# Substitutions in a minibinder against an Activator of Hsp90 ATPase homologue 1/2-like C-terminal domain-containing protein

Target sequence: MKDFKKYFIIPATPDEVYLALTTEITARLWTGDEASIDPVEGGEFSMWDGAIIGKFISLEPGKKIVQQWYFGEQEEPSIVTLKLHEHKKGTSLEVNHLHIPDEAFDDIAEGWTNPYMASLIEFYEED

Starting binder sequence: DRRRRREFYRPLRRLSREVLRVFGGDIEEFLRHVPVLEALFEAFETGDFAPADAVDLDAVAASAPSAGYGDVVRYLREAIRAR

Here is the predicted structure of the unmutated complex.
Amino acid sequence: MKDFKKYFIIPATPDEVYLALTTEITARLWTGDEASIDPVEGGEFSMWDGAIIGKFISLEPGKKIVQQWYFGEQEEPSIVTLKLHEHKKGTSLEVNHLHIPDEAFDDIAEGWTNPYMASLIEFYEED
Amino acid sequence: DRRRRREFYRPLRRLSREVLRVFGGDIEEFLRHVPVLEALFEAFETGDFAPADAVDLDAVAASAPSAGYGDVVRYLREAIRAR
Repeated sequence: MKDFKKYFIIPATPDEVYLALTTEITARLWTGDEASIDPVEGGEFSMWDGAIIGKFISLEPGKKIVQQWYFGEQEEPSIVTLKLHEHKKGTSLEVNHLHIPDEAFDDIAEGWTNPYMASLIEFYEED
Repeated sequence: DRRRRREFYRPLRRLSREVLRVFGGDIEEFLRHVPVLEALFEAFETGDFAPADAVDLDAVAASAPSAGYGDVVRYLREAIRAR
């Protein structure tokens, strides 16, 4: 298992970023794909037509989101922590993804940049 | 294909960003506008802009891509202005 950590600058406020990440209709719009999101502790989510599936562990509006991502059978749960901080250009979004299966790591690590954060950044930069 | 979906939904993506910008600081107020976005999304998906019971879609500006779309744009603008 491997860990991934990266920061992304999103040109929107922490509240705007938080709601884009936790609102089903908005996620369908910024991803351009099917999404289902139940934004409560234990609520499940699916994004990019099932390419990412998991549940929310905790939710702190405008500040922090903790998720478990499903990769099938695992000894250790795969945990994503998203932290949102104000930045002069919008939001500094910290991605800390623990316990990624070795066979999925390269795909997940690249996937955080493209299509995940690239789509979210494009959504807010679009005219 | 994803690029074509993005272009097709561009007016709705713009509206969604505006709702986030104006109401995103108050989650309860933001959530009250989600049904309008959902109704619009469904209308874009099906091409059918008949009103849903929970959303009055008949208040649309004539310059929109369709009559139903313009009515919802006017509704959202009024809600934003009232803030």

All structures and changes in binding described here came from computation, not experiment.

## Leucine 20 to glutamate and phenylalanine 30 to tyrosine

These binder substitutions left predicted binding about the same, and the starting design remained the parent sequence. In helix 1, Glu20 lost leucine's packing against target Leu19 and Phe123 but hydrogen-bonded to target Tyr124. In helix 2, Tyr30 still touched target Leu19 and Thr23 and added a hydrogen bond to Thr26. The polar gains may have offset the lost packing.

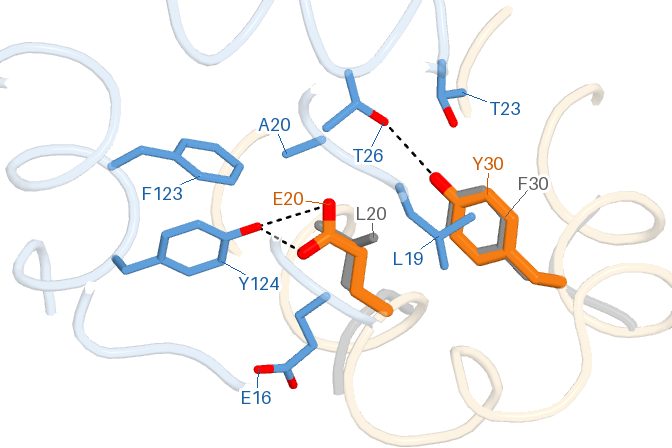
Leucine 20 to glutamate and phenylalanine 30 to tyrosine (old side chains gray, new orange), with target Leu19, Thr26 and Tyr124 (blue). Dashes in these pictures mark polar contacts in a single prediction; the description keeps to bonds found in a majority of the models.

## Arginine 14 to phenylalanine, arginine 17 to glutamate and phenylalanine 30 to glutamate

The variant ranked far lower and could not be placed reliably. Binder Arg14 had hydrogen-bonded to the backbone of target Asp127, and Arg17 had formed a salt bridge with target Glu126. Reversing charge beside these acids and putting a carboxylate against target Leu19 were both plausible penalties.

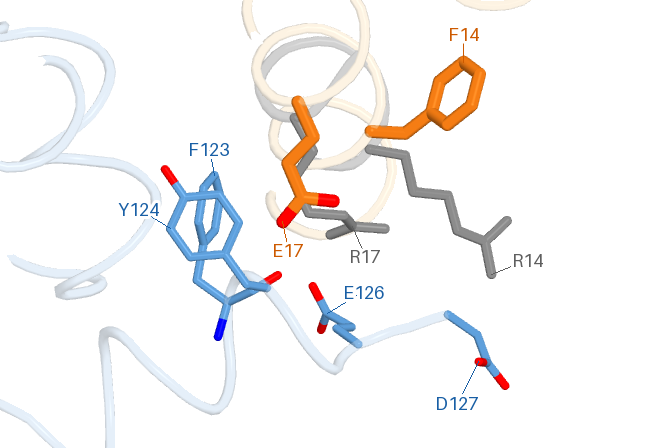
Arginine 17 to glutamate and arginine 14 to phenylalanine, overlaid on the parent pose near target Glu126 and Asp127.

## Arginine 14 to serine, arginine 17 to lysine and arginine 21 to methionine

Computed binding fell sharply. Binder Ser14 scarcely reached target Asp127, while Met21 gained packing against target Glu16. Lys17 still lay against target Phe123 and Tyr124 but lost arginine's salt bridge and backbone hydrogen bonds, suggesting that positive charge alone could not replace the guanidinium group.

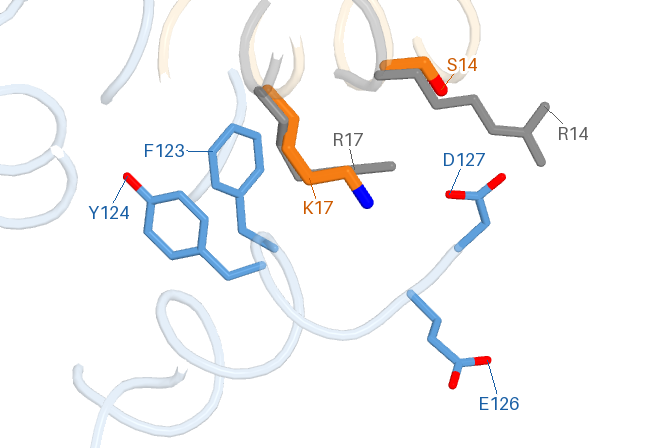
Arginine 17 to lysine and arginine 14 to serine, with target Phe123, Glu126 and Asp127.

## Arginine 13 to phenylalanine, arginine 21 to leucine and glutamate 38 to arginine

This combination was predicted to weaken binding greatly and gave no dependable pose. Binder Arg13 had packed against target Leu29 and Phe123, hydrogen-bonded to the Leu29 backbone and paired with Glu126. Phenylalanine could supply neither polar interaction, although replacing binder Arg21 near target Glu16, or Glu38 against target Ile25, may also have mattered.

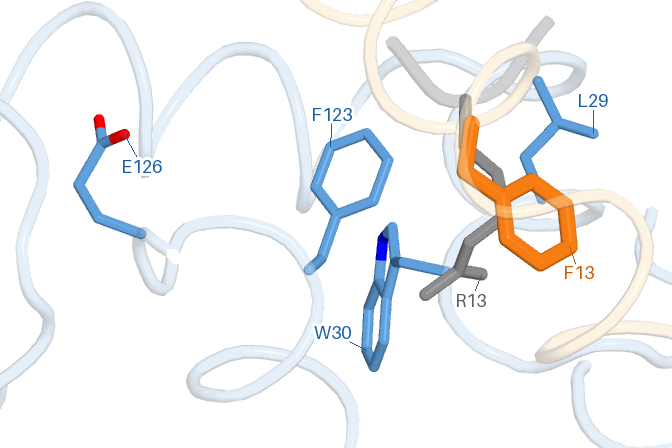
Arginine 13 to phenylalanine, with target Leu29, Phe123 and Glu126.

## Leucine 20 to methionine and arginine 21 to glutamate

The pair ranked far below the parent sequence. Binder Met20 exchanged contact with target Glu16 for Ala20 and Thr26, and Glu21 made a backbone hydrogen bond with that glutamate. The contacts did not explain the drop, though repulsion between the two carboxylates was possible.

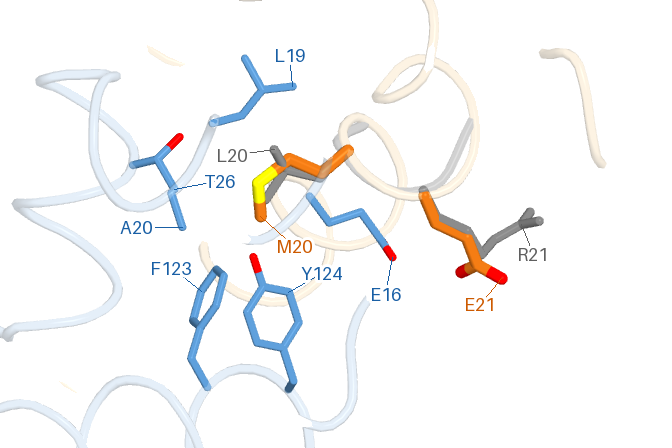
Leucine 20 to methionine and arginine 21 to glutamate, with target Glu16, Ala20 and Thr26.

## Leucine 12 to methionine and glycine 24 to histidine

Predicted binding weakened markedly. Binder Met12 preserved contact with target Leu29, and His24, in the loop after helix 1, reached target Asp15 and Glu16, which glycine had not engaged closely. Binder Arg6 lost its salt bridge to target Glu122. The bulky histidine may have strained the loop, but the contacts showed no clear cause.

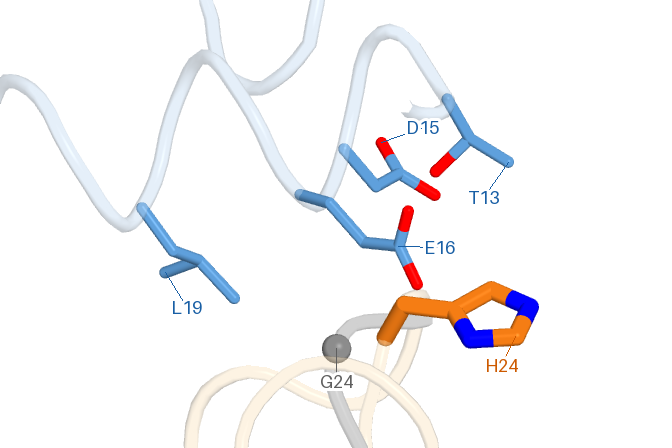
Glycine 24 to histidine, with target Asp15, Glu16 and Leu19.

## Arginine 17 to tyrosine and leucine 20 to asparagine

This variant was predicted to bind more weakly. Binder Tyr17 kept the packing against target Phe123 and Tyr124 and hydrogen-bonded to Asp127, but surrendered the Glu126 salt bridge. Asn20 traded contact with target Leu19 and Phe123 for hydrogen bonds to Tyr124 and the Glu16 backbone. The new bonds apparently did not cover the losses.

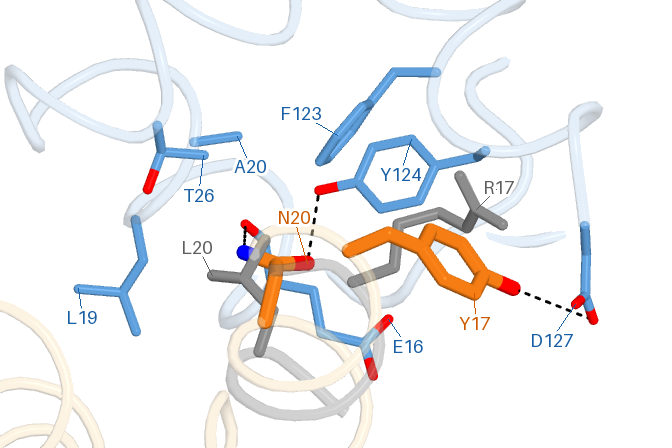
Leucine 20 to asparagine and arginine 17 to tyrosine, with target Glu16, Tyr124 and Asp127.

## Isoleucine 27 to tyrosine and phenylalanine 30 to tryptophan

Computed binding went down. Binder Tyr27, in helix 2, added target Tyr18 and Leu19 to isoleucine's contact with Pro61. Trp30 retained phenylalanine's packing and hydrogen-bonded to target Thr23. These gains left the outcome unexplained, unless two enlarged side chains crowded each other.

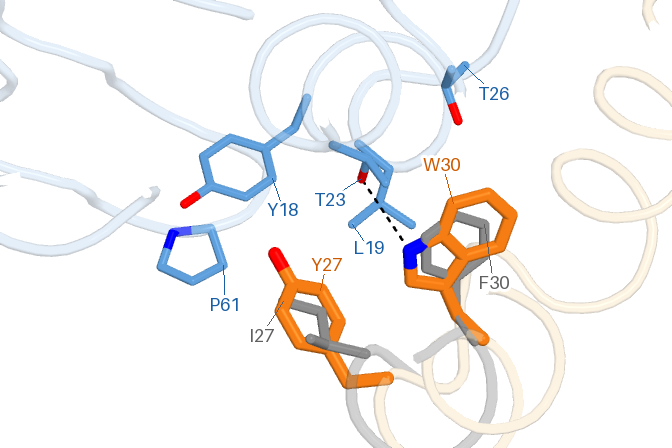
Phenylalanine 30 to tryptophan and isoleucine 27 to tyrosine, with target Tyr18, Leu19, Thr23 and Pro61.

## Arginine 2 to phenylalanine, arginine 5 to isoleucine and leucine 20 to phenylalanine

The variant ranked much lower, with an uncertain pose. Binder Arg2 had made no lasting contact, while Arg5 had donated a hydrogen bond to the backbone of target Gly32, which isoleucine's side chain could not do. Phenylalanine may also have been too bulky for leucine's place between target Leu19 and Tyr124.

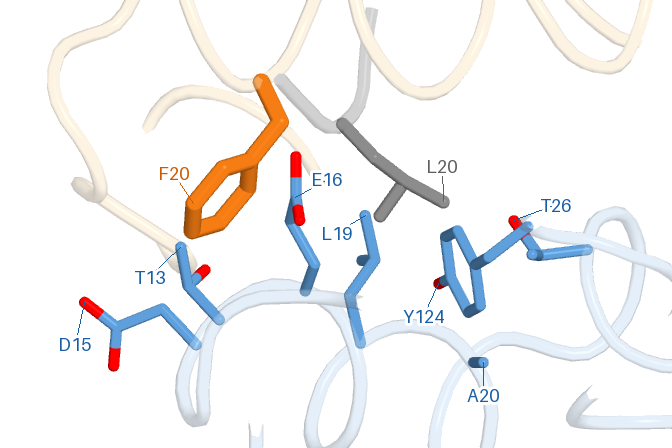
Leucine 20 to phenylalanine, with target Glu16, Leu19 and Tyr124.

## Isoleucine 27 to arginine and glycine 68 to alanine

These substitutions were predicted to strengthen binding and entered the parent sequence. Binder Arg27 touched target Leu19 instead of Pro61, while Ala68, away from the interface, may have stabilized helix 5. Binder Tyr9 gained a hydrogen bond to the target Leu29 backbone, whereas binder Arg5 and Arg6 lost their polar contacts. Neither substitution could be credited alone.

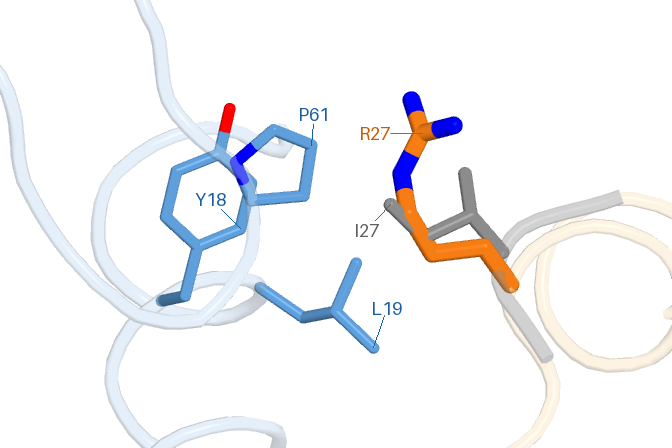
Isoleucine 27 to arginine, with target Leu19 and Pro61.

## Arginine 3 to alanine and phenylalanine 30 to leucine

Against the new parent sequence, computed binding dropped steeply. Binder Ala3 lost arginine's contact with target Asp33 and salt bridge to Glu34. Leu30 reached target Leu19 but no longer Thr23, and binder Leu20 slipped off target Glu16, Phe123 and Tyr124. The aromatic ring may have helped seat both helices.

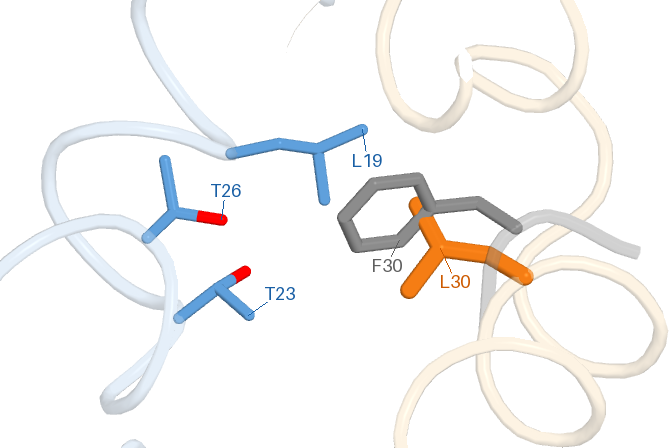
Phenylalanine 30 to leucine, with target Leu19 and Thr23.

## Phenylalanine 49 to valine, alanine 67 to glutamate and alanine 82 to glutamate

The variant ranked lower. None of these positions, in helices 3 and 5, consistently touched the target, yet binder Tyr9 and Arg13 lost their hydrogen bonds to the target Leu29 backbone. Looser internal packing or added negative charge facing an acidic target might have been responsible.

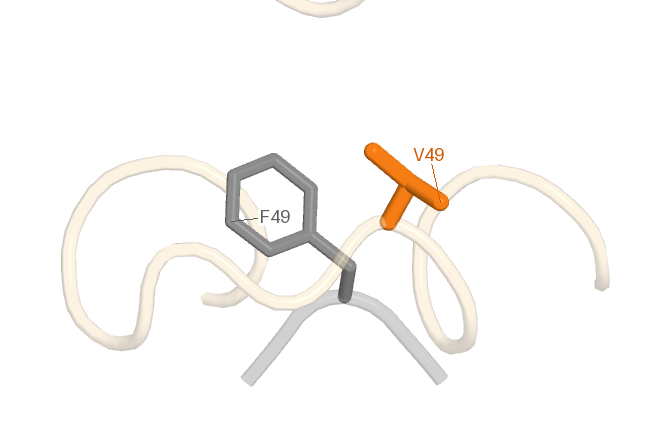
Phenylalanine 49 to valine, with no target residue close enough to draw.

## Serine 16 to alanine, glycine 24 to alanine and tyrosine 69 to methionine

This variant was predicted to bind more tightly and became the parent sequence. Binder Ala16 packed against target Phe123, which serine had only grazed, and Ala24 met target Asp15 and Glu16. Met69 stayed off the interface. Binder Leu20 shifted from target Glu16 toward Ala20 and Thr26. Small methyl groups may have allowed a closer fit, though their effects were not separated.

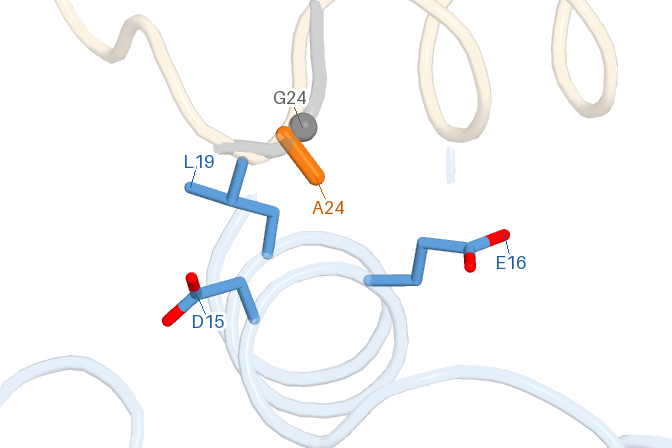
Glycine 24 to alanine, with target Asp15, Glu16 and Leu19.

## Proline 11 to valine, phenylalanine 41 to tyrosine and threonine 46 to serine

Computed binding was essentially unchanged, and the parent sequence was kept. Binder Tyr41, in helix 2, covered target Ile25, Arg28 and Leu29 as phenylalanine had, while positions 11 and 46 made no persistent contact. Binder Arg10 lost its salt bridge to target Glu126 without evident net cost.

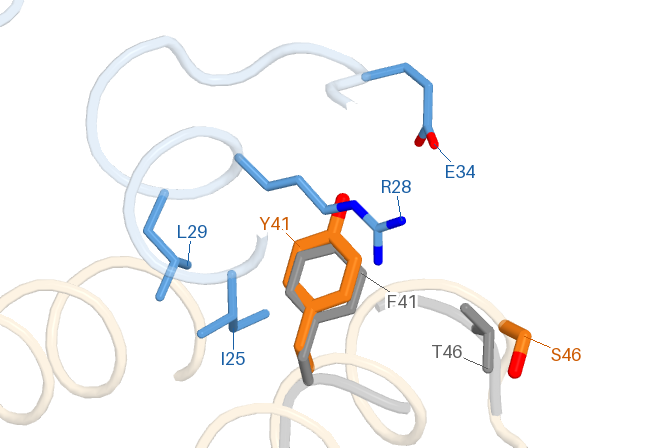
Phenylalanine 41 to tyrosine and threonine 46 to serine, with target Ile25, Arg28 and Leu29.

## Phenylalanine 41 to methionine and alanine 68 to serine

Predicted binding weakened. Binder Met41 reached the same three target residues, and Ser68 remained outside the interface, but binder Ala16 lost contact with target Phe123. A flexible chain may have packed less well than a ring, or serine may have destabilized helix 5.

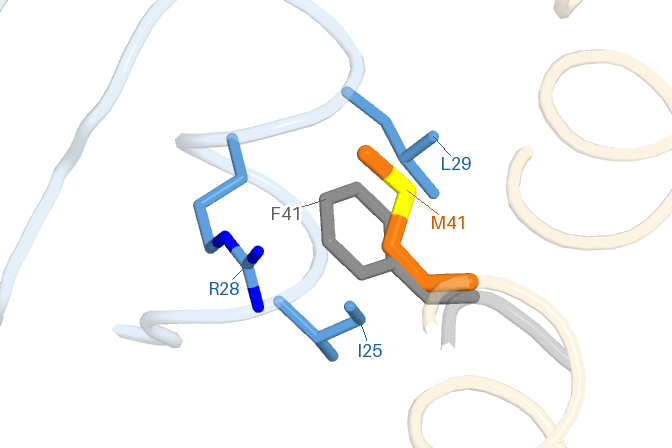
Phenylalanine 41 to methionine, with target Ile25, Arg28 and Leu29.

## Aspartate 26 to asparagine and phenylalanine 41 to tyrosine

The variant ranked level with the parent sequence and was not retained. Binder loop position 26 had no stable target contact before or after. Tyr41 again preserved the packing against target Ile25, Arg28 and Leu29, suggesting that its hydroxyl was tolerated but added little.

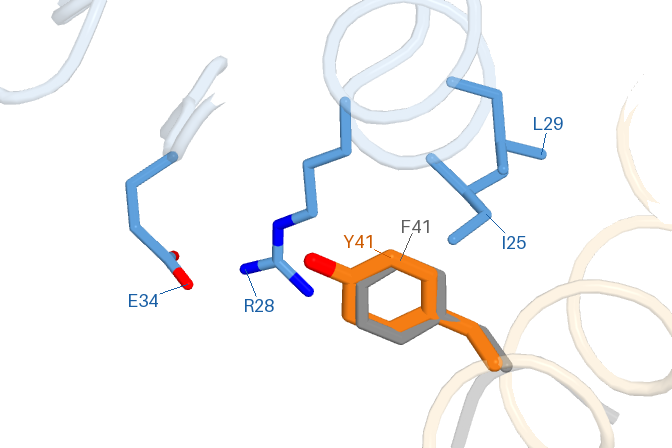
Phenylalanine 41 to tyrosine, with target Ile25, Arg28 and Leu29.

## Final design and target preferences

The best design carried serine 16 to alanine, glycine 24 to alanine, isoleucine 27 to arginine, glycine 68 to alanine and tyrosine 69 to methionine. It ranked far above the starting design, with a confidently predicted interface.

Final binder sequence: DRRRRREFYRPLRRLAREVLRVFAGDREEFLRHVPVLEALFEAFETGDFAPADAVDLDAVAASAPSAAMGDVVRYLREAIRAR

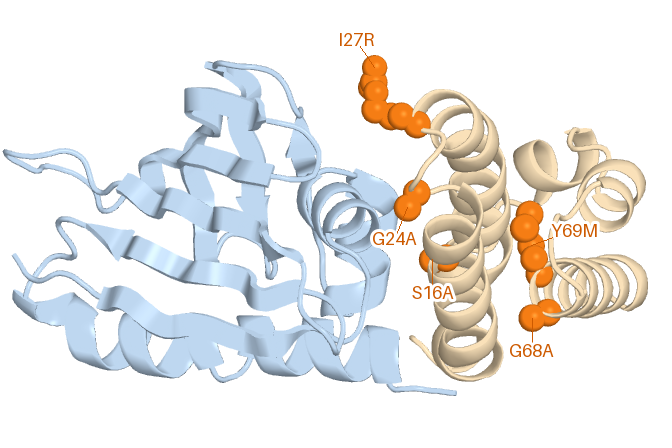
The final complex, with the target pale blue, the binder pale orange and substituted side chains as orange spheres.

The predictions favored an interface carried by binder helices 1 and 2, although every inference rested on combined substitutions. In helix 1, they favored arginines at 13 and 17, combining packing against target Phe123 with polar bonds to target Glu126 and nearby backbone. Small alanines suited positions 16 and 24. Leucine suited position 20, among target Leu19, Phe123 and Tyr124, though glutamate was tolerated alongside binder Tyr30.

In helix 2, the predictions favored phenylalanine or tyrosine at 30, against target Leu19 and Thr23, and at 41, against target Ile25, Arg28 and Leu29. Binder Leu37 and Glu38 completed the packing around target Ile25.

Lower-ranked variants argued against replacing binder arginines 13, 14, 17 or 21, adding acids at 17 or 21, placing large rings at 20 or 24, or using tryptophan or a nonaromatic residue at 30. Extra contacts alone did not reliably strengthen predicted binding.